# A minibinder against a Polyangiaceae phosphohistidine phosphatase

The binder covered a loop-rich surface of a phosphohistidine phosphatase from Polyangiaceae, where charged side chains lay among exposed backbone groups and small nonpolar patches. Every effect described here came from judging the interface in a predicted structure, and none was confirmed by experiment.

Target sequence: MHLYVMRHGPAEDRAASGRDADRRLTPEGRDRVERVAIELHRIRGGAPLSRVLASPLARARETAEIAAPRCGAPEVEVRDELSVDADLPLALVAALARGGADALLVGHQPNVEHLVRTLVDTSGRGSPGLVLRGFTTALIVALEPDPAPRAQDRWRVVRILDPRELA

Starting binder, 65 residues: DRFEKYYQEAKKRLEERGVKFSPELEKDLREYLKVSLEDERNVNEKWFEIFILNFLAQFAPEYLQ

Predicted complex (target, then binder):
């Protein structure tokens, strides 16, 4: 199974409402999200995602709503665990792993990077050859459970889909 | 701006703890932080400090005493 951790796409500086939660993706942000989602589906060989889960904030919901159909996924699930002010969703990740779900999680910095670093041993033994050079908007980190015979629920980075590197 | 304010506050706290910053390191740190943390309204100098430490642990652990 694979877990995909995604930061929401580029968003406007200010929502019309003035509320941070209502900030929407920019037109360029929608395009970036679409390109990254198409690339994710291609890398998956056209295999549909089992689940797409998103923060309740507009920019994250919109990101997930663009990505889900491009990845053959069912309807987006909104999860408070992915919100800007939530604790790391470790219980949610554990449940997804137990269910064998190929899932996309759409959230926010700093939490998305914190989640990845918490799941992966970064003491220099994690994922050689894969380097996270900043978790830009719309970036996806692909993770899988670490197959090593250690008794810990560790993960490893398999791939980084960085929109700065896509055409 | 907010970025520069938070960066300098985090840098000062880390210097007080013995971390030394070279111009080459700071160039890489600024790029990393801009990509990772700019545009987030819930980010402050404490998050800058955490992310600097994460960068150092990953790419330049010799700067951590």
């Amino acid at each position: 199974m694979h877990l995909y951790v995604m930061r929401h796409g580029p968003a406007e500086d200010r929502a019309a409402s003035g509320r941070d939660a209502d900030r929407r993706l920019t037109p360029e942000g929608r395009d970036r999200v679409e390109r990254v989602a198409i690339e994710l589906h291609r890398i998956r060989g056209g295999a549909p995602l089992s689940r797409v889960l998103a923060s309740p904030l507009a920019r994250a919901r919109e990101t997930a709503e663009i990505a889900a159909p491009r990845c053959g996924a069912p309807e987006v699930e909104v999860r408070d665990e992915l919100s800007v002010d939530a604790d790391l969703p470790l219980a949610l990740v554990a449940a997804l792993a137990r269910g064998g779900a190929d899932a996309l999680l759409v959230g926010h910095q700093p939490n998305v990077e914190h989640l990845v670093r918490t799941l992966v041993d970064t003491s220099g033994r994690g994922s050689p050859g894969l380097v996270l050079r900043g978790f830009t908007t719309a970036l996806i980190v692909a993770l899988e459970p670490d197959p090593a015979p250690r008794a810990q629920d560790r993960w490893r980075v398999v791939r980084i889909l960085d929109p700065r590197e896509l055409a | 701006d907010r970025f520069e304010k938070y960066y300098q506050e985090a840098k000062k706290r880390l210097e007080e703890r013995g971390v030394k910053f070279s111009p080459e390191l700071e160039k890489d740190l600024r790029e990393y932080l801009k990509v990772s943390l700019e545009d987030e309204r819930n980010v402050n100098e404490k998050w800058f400090e955490i992310f600097i430490l994460n960068f150092l642990a990953q790419f330049a652990p010799e700067y951590l005493q």

At the start, the binder's helix 2 lay against target Gly134 and Thr136, the following loop reached target Arg7, and helix 3 covered target Pro110 through Arg117. Each step mutated the binder and was compared with the parent, the best design up to that point.

## The binder's loop and helix 3

In step 1, the loop mutation N42M made no real difference in silico. Asn42 had only grazed target Val84, and methionine found no lasting partner, suggesting that this side chain contributed little. The parent was kept.

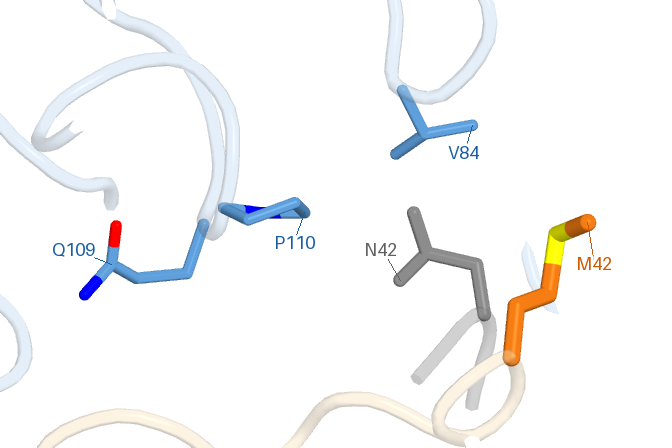
N42M near target Val84, Gln109 and Pro110, with the old side chain in gray, the new one in orange and target residues in blue. The close-ups each come from a single predicted structure, whose polar contacts are dashed; the text follows the consensus of the predictions, so the two can differ.

Step 2, E40Q/N42Q/F51Y, came out level in the prediction and was not adopted. Binder Glu40 had formed a salt bridge with target Arg7 and a hydrogen bond with His8, whereas neutral Gln40 merely brushed Arg7 and Gln109. Gln42 made no stable contact. In helix 3, Tyr51 kept target Pro110 and exchanged Glu113 for Gln109. The salt bridge seemed dispensable, though new contacts elsewhere may have compensated.

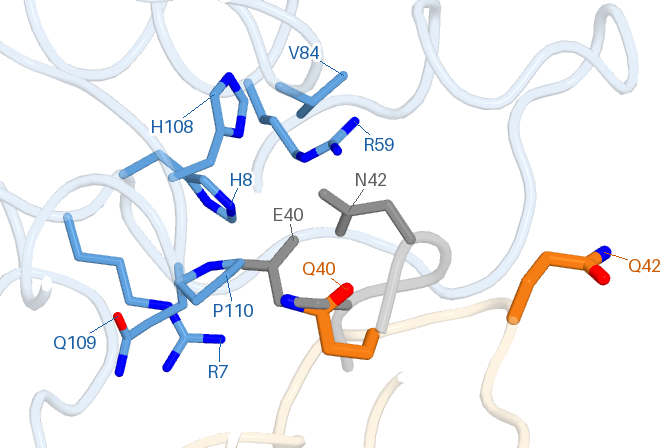
E40Q and N42Q with target Arg7, His8, Val84 and Gln109.

N54V, in step 3, was predicted to improve binding greatly and became the parent. Asn54 in helix 3 had rested against target Arg117, while valine only skimmed Arg117 and Glu113, so direct contact hardly explained the gain. Elsewhere, binder Gln58 gained a hydrogen bond to the backbone of target Leu132, and binder Val43 met target Pro110. A small nonpolar side chain may have let the helix settle better.

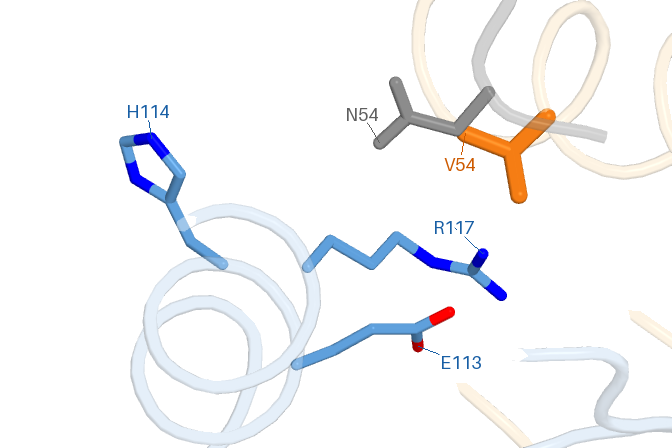
N54V beside target Glu113, His114 and Arg117.

Step 4 combined D28A/E40Q/F51H and fell far behind in the prediction, with no reliable placement of the binder. Asp28 in helix 2 had lacked a regular partner, Glu40 had paired with target Arg7, and Phe51 had covered target Gln109, Pro110 and Glu113. Because E40Q had been tolerated in step 2, the smaller, more polar ring at 51 was a plausible but unproven cause.

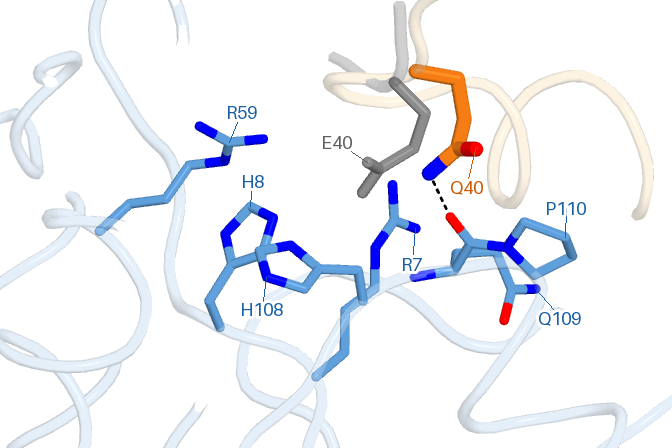
E40Q among target Arg7, His8, Arg59 and Gln109.

## Helix 2 and the neighboring contacts

V35I/S36W/Q58E, in step 5, underperformed severely in silico and could not be positioned with confidence. Binder Val35 and Ser36 had hydrogen-bonded through their backbone to target Arg7, and Gln58 had bonded to target Arg117 and Leu132. Tryptophan may have been too bulky for so close an approach, although the added charge at 58 could also have mattered.

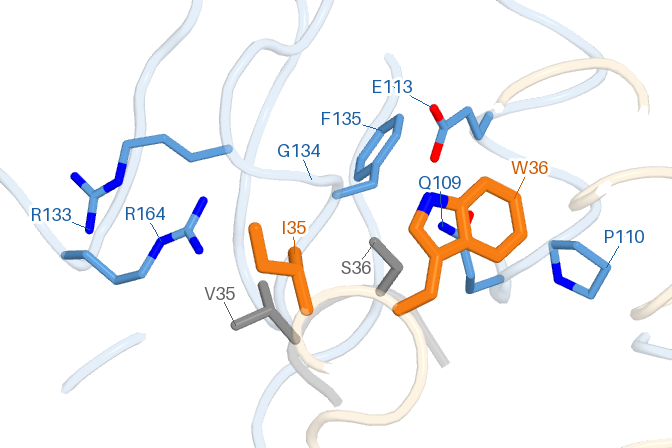
V35I and S36W near target Gln109, Pro110, Gly134 and Phe135.

The mutations of step 6, Y32I/L37F/E40D, were expected to hurt considerably. Tyr32 had lain against target Arg133 and Gly134, while isoleucine touched Leu132 instead. Position 37 stayed out of contact. Asp40 kept the salt bridge to target Arg7 and added bonds to Arg59 and His108, but binder Phe51 lost target Pro110. A richer polar network at one position did not ensure a better interface.

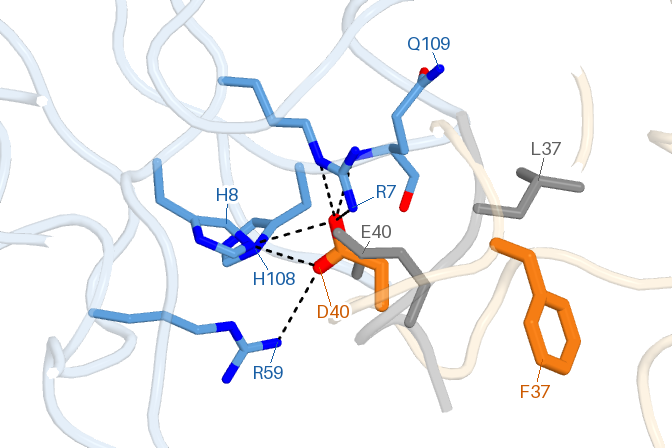
E40D and L37F with target Arg7, His8, Arg59, His108 and Gln109.

Step 7, Y32D/E38Y/D39L, was predicted to impair binding heavily and left the binding mode uncertain. It replaced the ring beside target Gly134 with an acid and altered loop residues whose backbones had bonded to target Arg7 (from Glu38) and Arg23 (from Asp39). Losing acids near these arginines may have been costly, but no mutation was isolated.

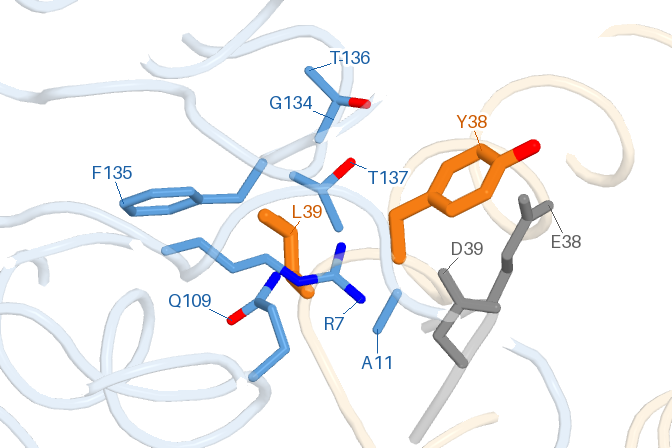
D39L and E38Y overlaid on the parent's pose, near target Arg7, Ala11, Thr136 and Thr137.

With E40T/F51Q/V54E, step 8 came out far behind in the prediction and gave no dependable complex. Besides removing the acid paired with target Arg7, it made the helix 3 residues Phe51 and Val54 polar. That probably suited target Pro110 poorly, and may have put a negative charge near target Glu113.

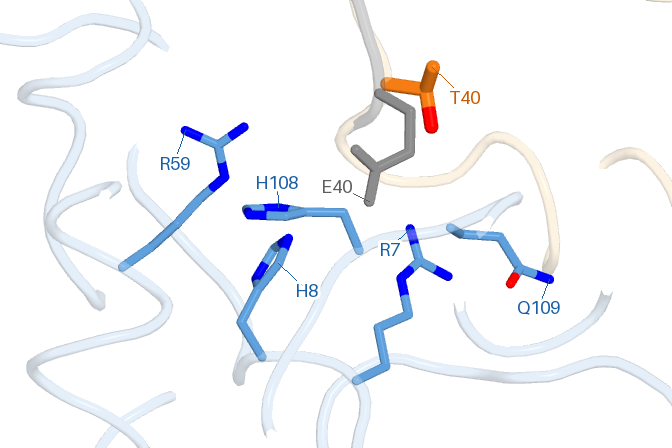
E40T facing target Arg7, His8 and Gln109.

V35I alone, in step 9, was expected neither to help nor to hurt, and the parent stayed. Like valine, isoleucine sat against target Gly134 and Thr136 and kept its backbone bond to Arg7. The extra methyl group evidently fitted, which pointed to S36W or Q58E as the trouble in step 5.

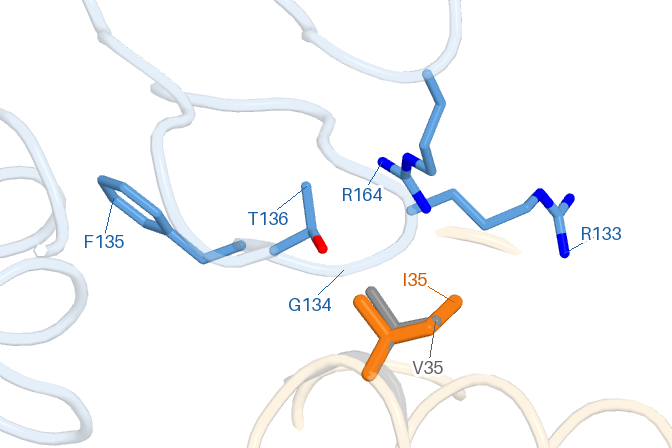
V35I beside target Gly134, Phe135 and Thr136.

Step 10 introduced D39E/E40L/V54I, which underperformed by a wide margin in silico and had no trustworthy pose. The acid at 39, near target Arg23, grew longer, the partner of target Arg7 became nonpolar, and the side chain at 54 was enlarged. Their separate effects could not be resolved.

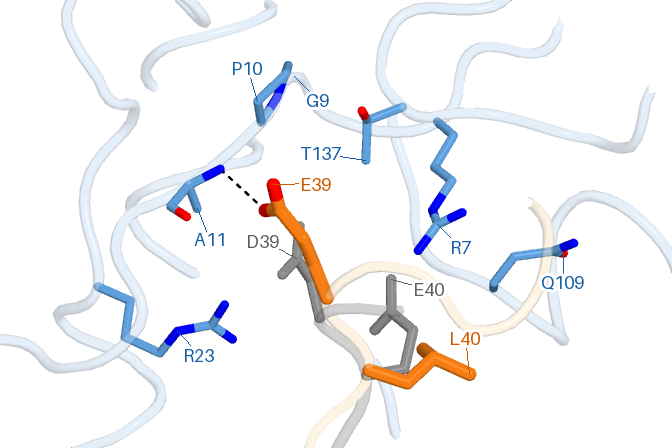
D39E and E40L near target Arg7, Pro10, Ala11 and Arg23.

In step 11, L37I/E40P/N42V was predicted to impair binding sharply, again without a settled placement. Binder Leu37 had made no lasting contact and Asn42 only faint ones. Proline was thus the likeliest cause, since it both removed the salt bridge to target Arg7 and restricted the loop's backbone.

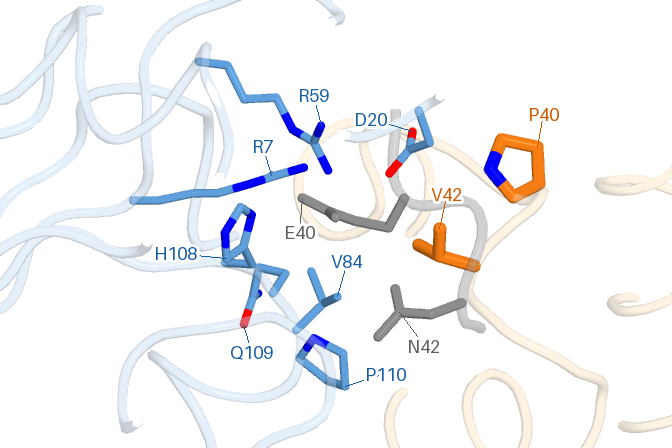
E40P and N42V superimposed on the parent's pose, with target Arg7, Val84, Gln109 and Pro110.

F3L/V35I/S36T, in step 12, outperformed the parent in silico and replaced it. Position 3 in helix 1 stayed off the target, and Ile35 kept valine's contacts. Thr36 retained serine's backbone bond to target Arg7, but now nestled against Gln109 and Pro110 instead of bonding to Gln109. The binder shifted, bringing its Asp39 onto target Ala11. As V35I alone had been neutral, threonine's added methyl group was an attractive explanation, though it was not tested separately.

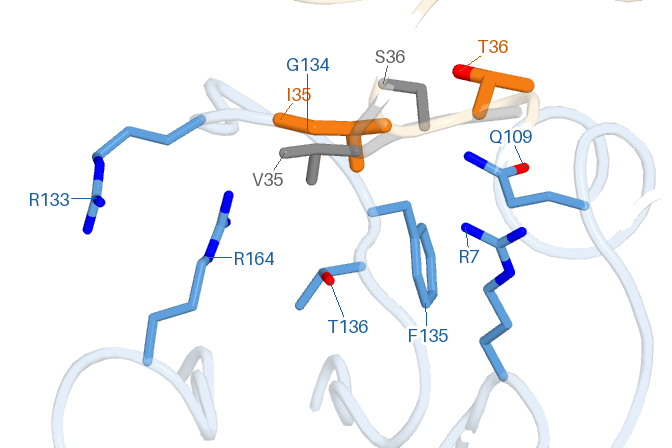
V35I and S36T with target Arg7, Gln109, Gly134 and Thr136.

Step 13, Y32H/R41H/E49N, came out ahead in the prediction and was carried forward. His32 preserved tyrosine's hydrogen bond to target Glu113 with less packing. Binder Arg41 had lain against target Asp20 and the like-charged Arg23, whereas the largely neutral His41 touched Asp13 and Arg23. Position 49 in helix 3 had no stable contact before or after. Relief of repulsion may have contributed to the joint gain.

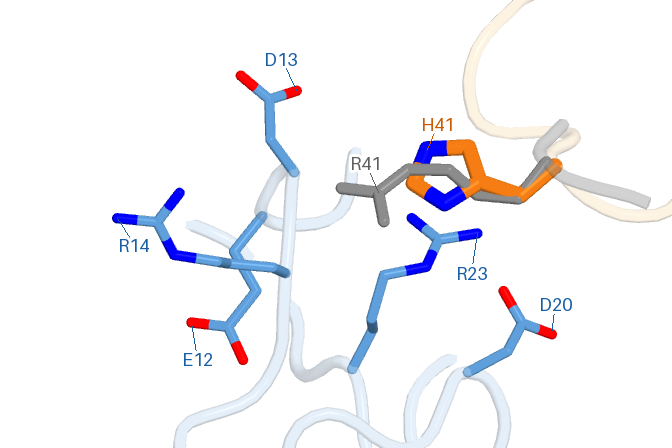
R41H near target Asp13, Asp20 and Arg23.

## The loop facing target Arg7 and Arg23

E40T, in step 14, was predicted to leave binding about the same and was not kept. In this parent, binder Glu40 had no salt bridge and only glancing contact with target Arg23 and Gln109. Threonine was similarly loose beside Arg7 and Arg23, so the charge appeared unnecessary here.

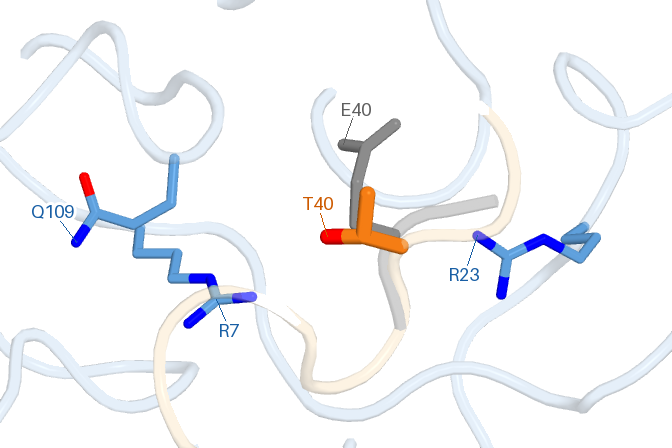
E40T with target Arg7, Arg23 and Gln109.

In step 15, D39V underperformed drastically in silico, and the binder could no longer be placed reliably. Asp39 had fitted against target Pro10 and Ala11, hydrogen-bonding to the backbone of Ala11 and, through its own backbone, to Arg23. Valine's side chain cannot hydrogen-bond, and its branching may have distorted the loop. The leucine and glutamate tried earlier in combinations were also consistent with a need for a short, polar residue.

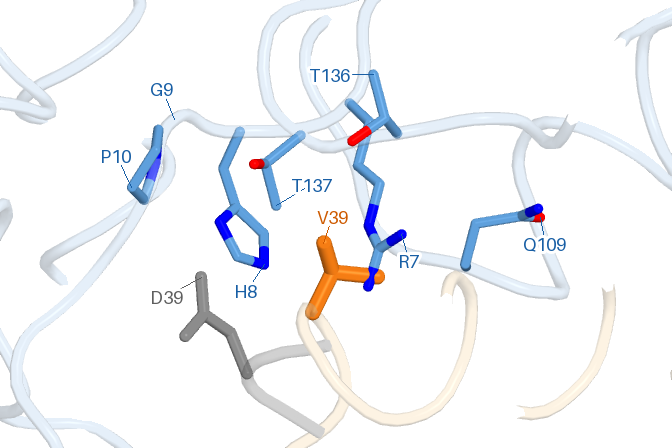
D39V laid onto the parent's pose, near target Arg7, Gly9, Pro10 and Thr137.

E40I, in step 16, was expected to hurt substantially. Isoleucine pressed against target Gln109, which Glu40 had only brushed. Although binder Asp39 gained a salt bridge to target Arg23, binder Thr36 lost target Pro110 and binder Lys46 lost its bonds to the backbone of target Asp85 and Ala86. Since threonine was tolerated, greater nonpolar bulk, more than branching or lost charge, probably disturbed the fit.

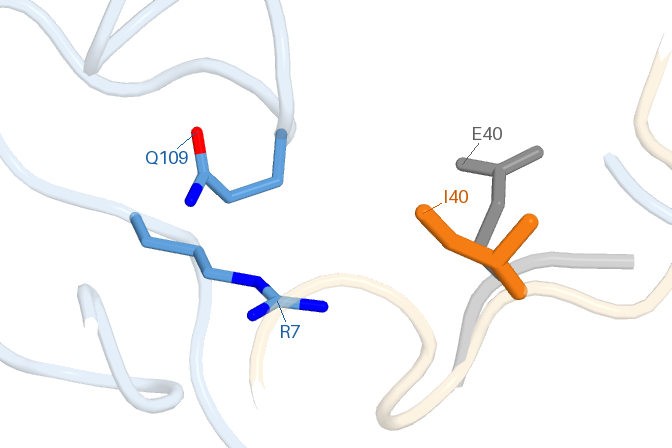
E40I beside target Arg7 and Gln109.

## The whole interface

The best design came from step 13 and carried F3L/Y32H/V35I/S36T/R41H/E49N/N54V. It far outperformed the starting binder in silico, with a confidently predicted interface.

Final sequence: DRLEKYYQEAKKRLEERGVKFSPELEKDLREHLKITLEDEHNVNEKWFNIFILVFLAQFAPEYLQ

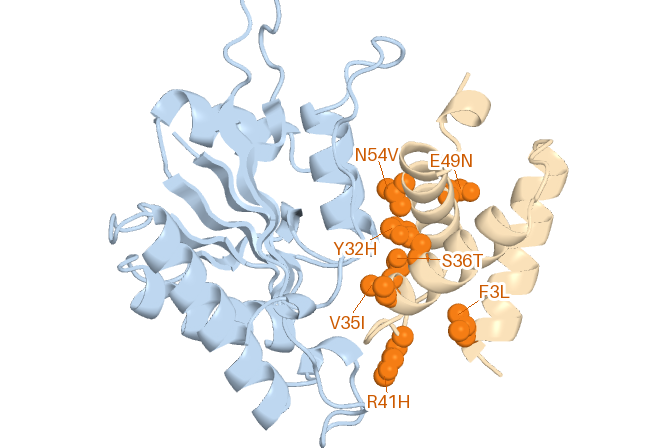
The final complex, with the target in pale blue, the binder in pale orange and side chains that differ from the start as orange spheres.

The predictions favored a close approach to target Arg7, held by the backbone of binder residues 35, 36 and 38. Valine or isoleucine suited position 35 against target Gly134 and Thr136, and a small residue such as threonine suited 36. Histidine or tyrosine at 32 supplied a hydrogen bond to target Glu113. In the loop, the models preferred aspartate at 39, accepted glutamate or threonine at 40, and had histidine at 41 beside target Arg23 in the best design.

On helix 3, they favored a small nonpolar valine at 54, which ended up against target Glu113, His114 and Arg117. Binder Trp47 and Ile50 covered target Pro110, Lys46 paired with target Asp87, and Gln58 bonded to target Arg117 and Leu132, though none of these was varied alone. The clearest things to avoid were valine at 39 and isoleucine at 40. On the weaker evidence of combined mutations, the predictions also disfavored a bulky residue at 36, proline at 40 and polar, non-aromatic replacements at 51 and 54.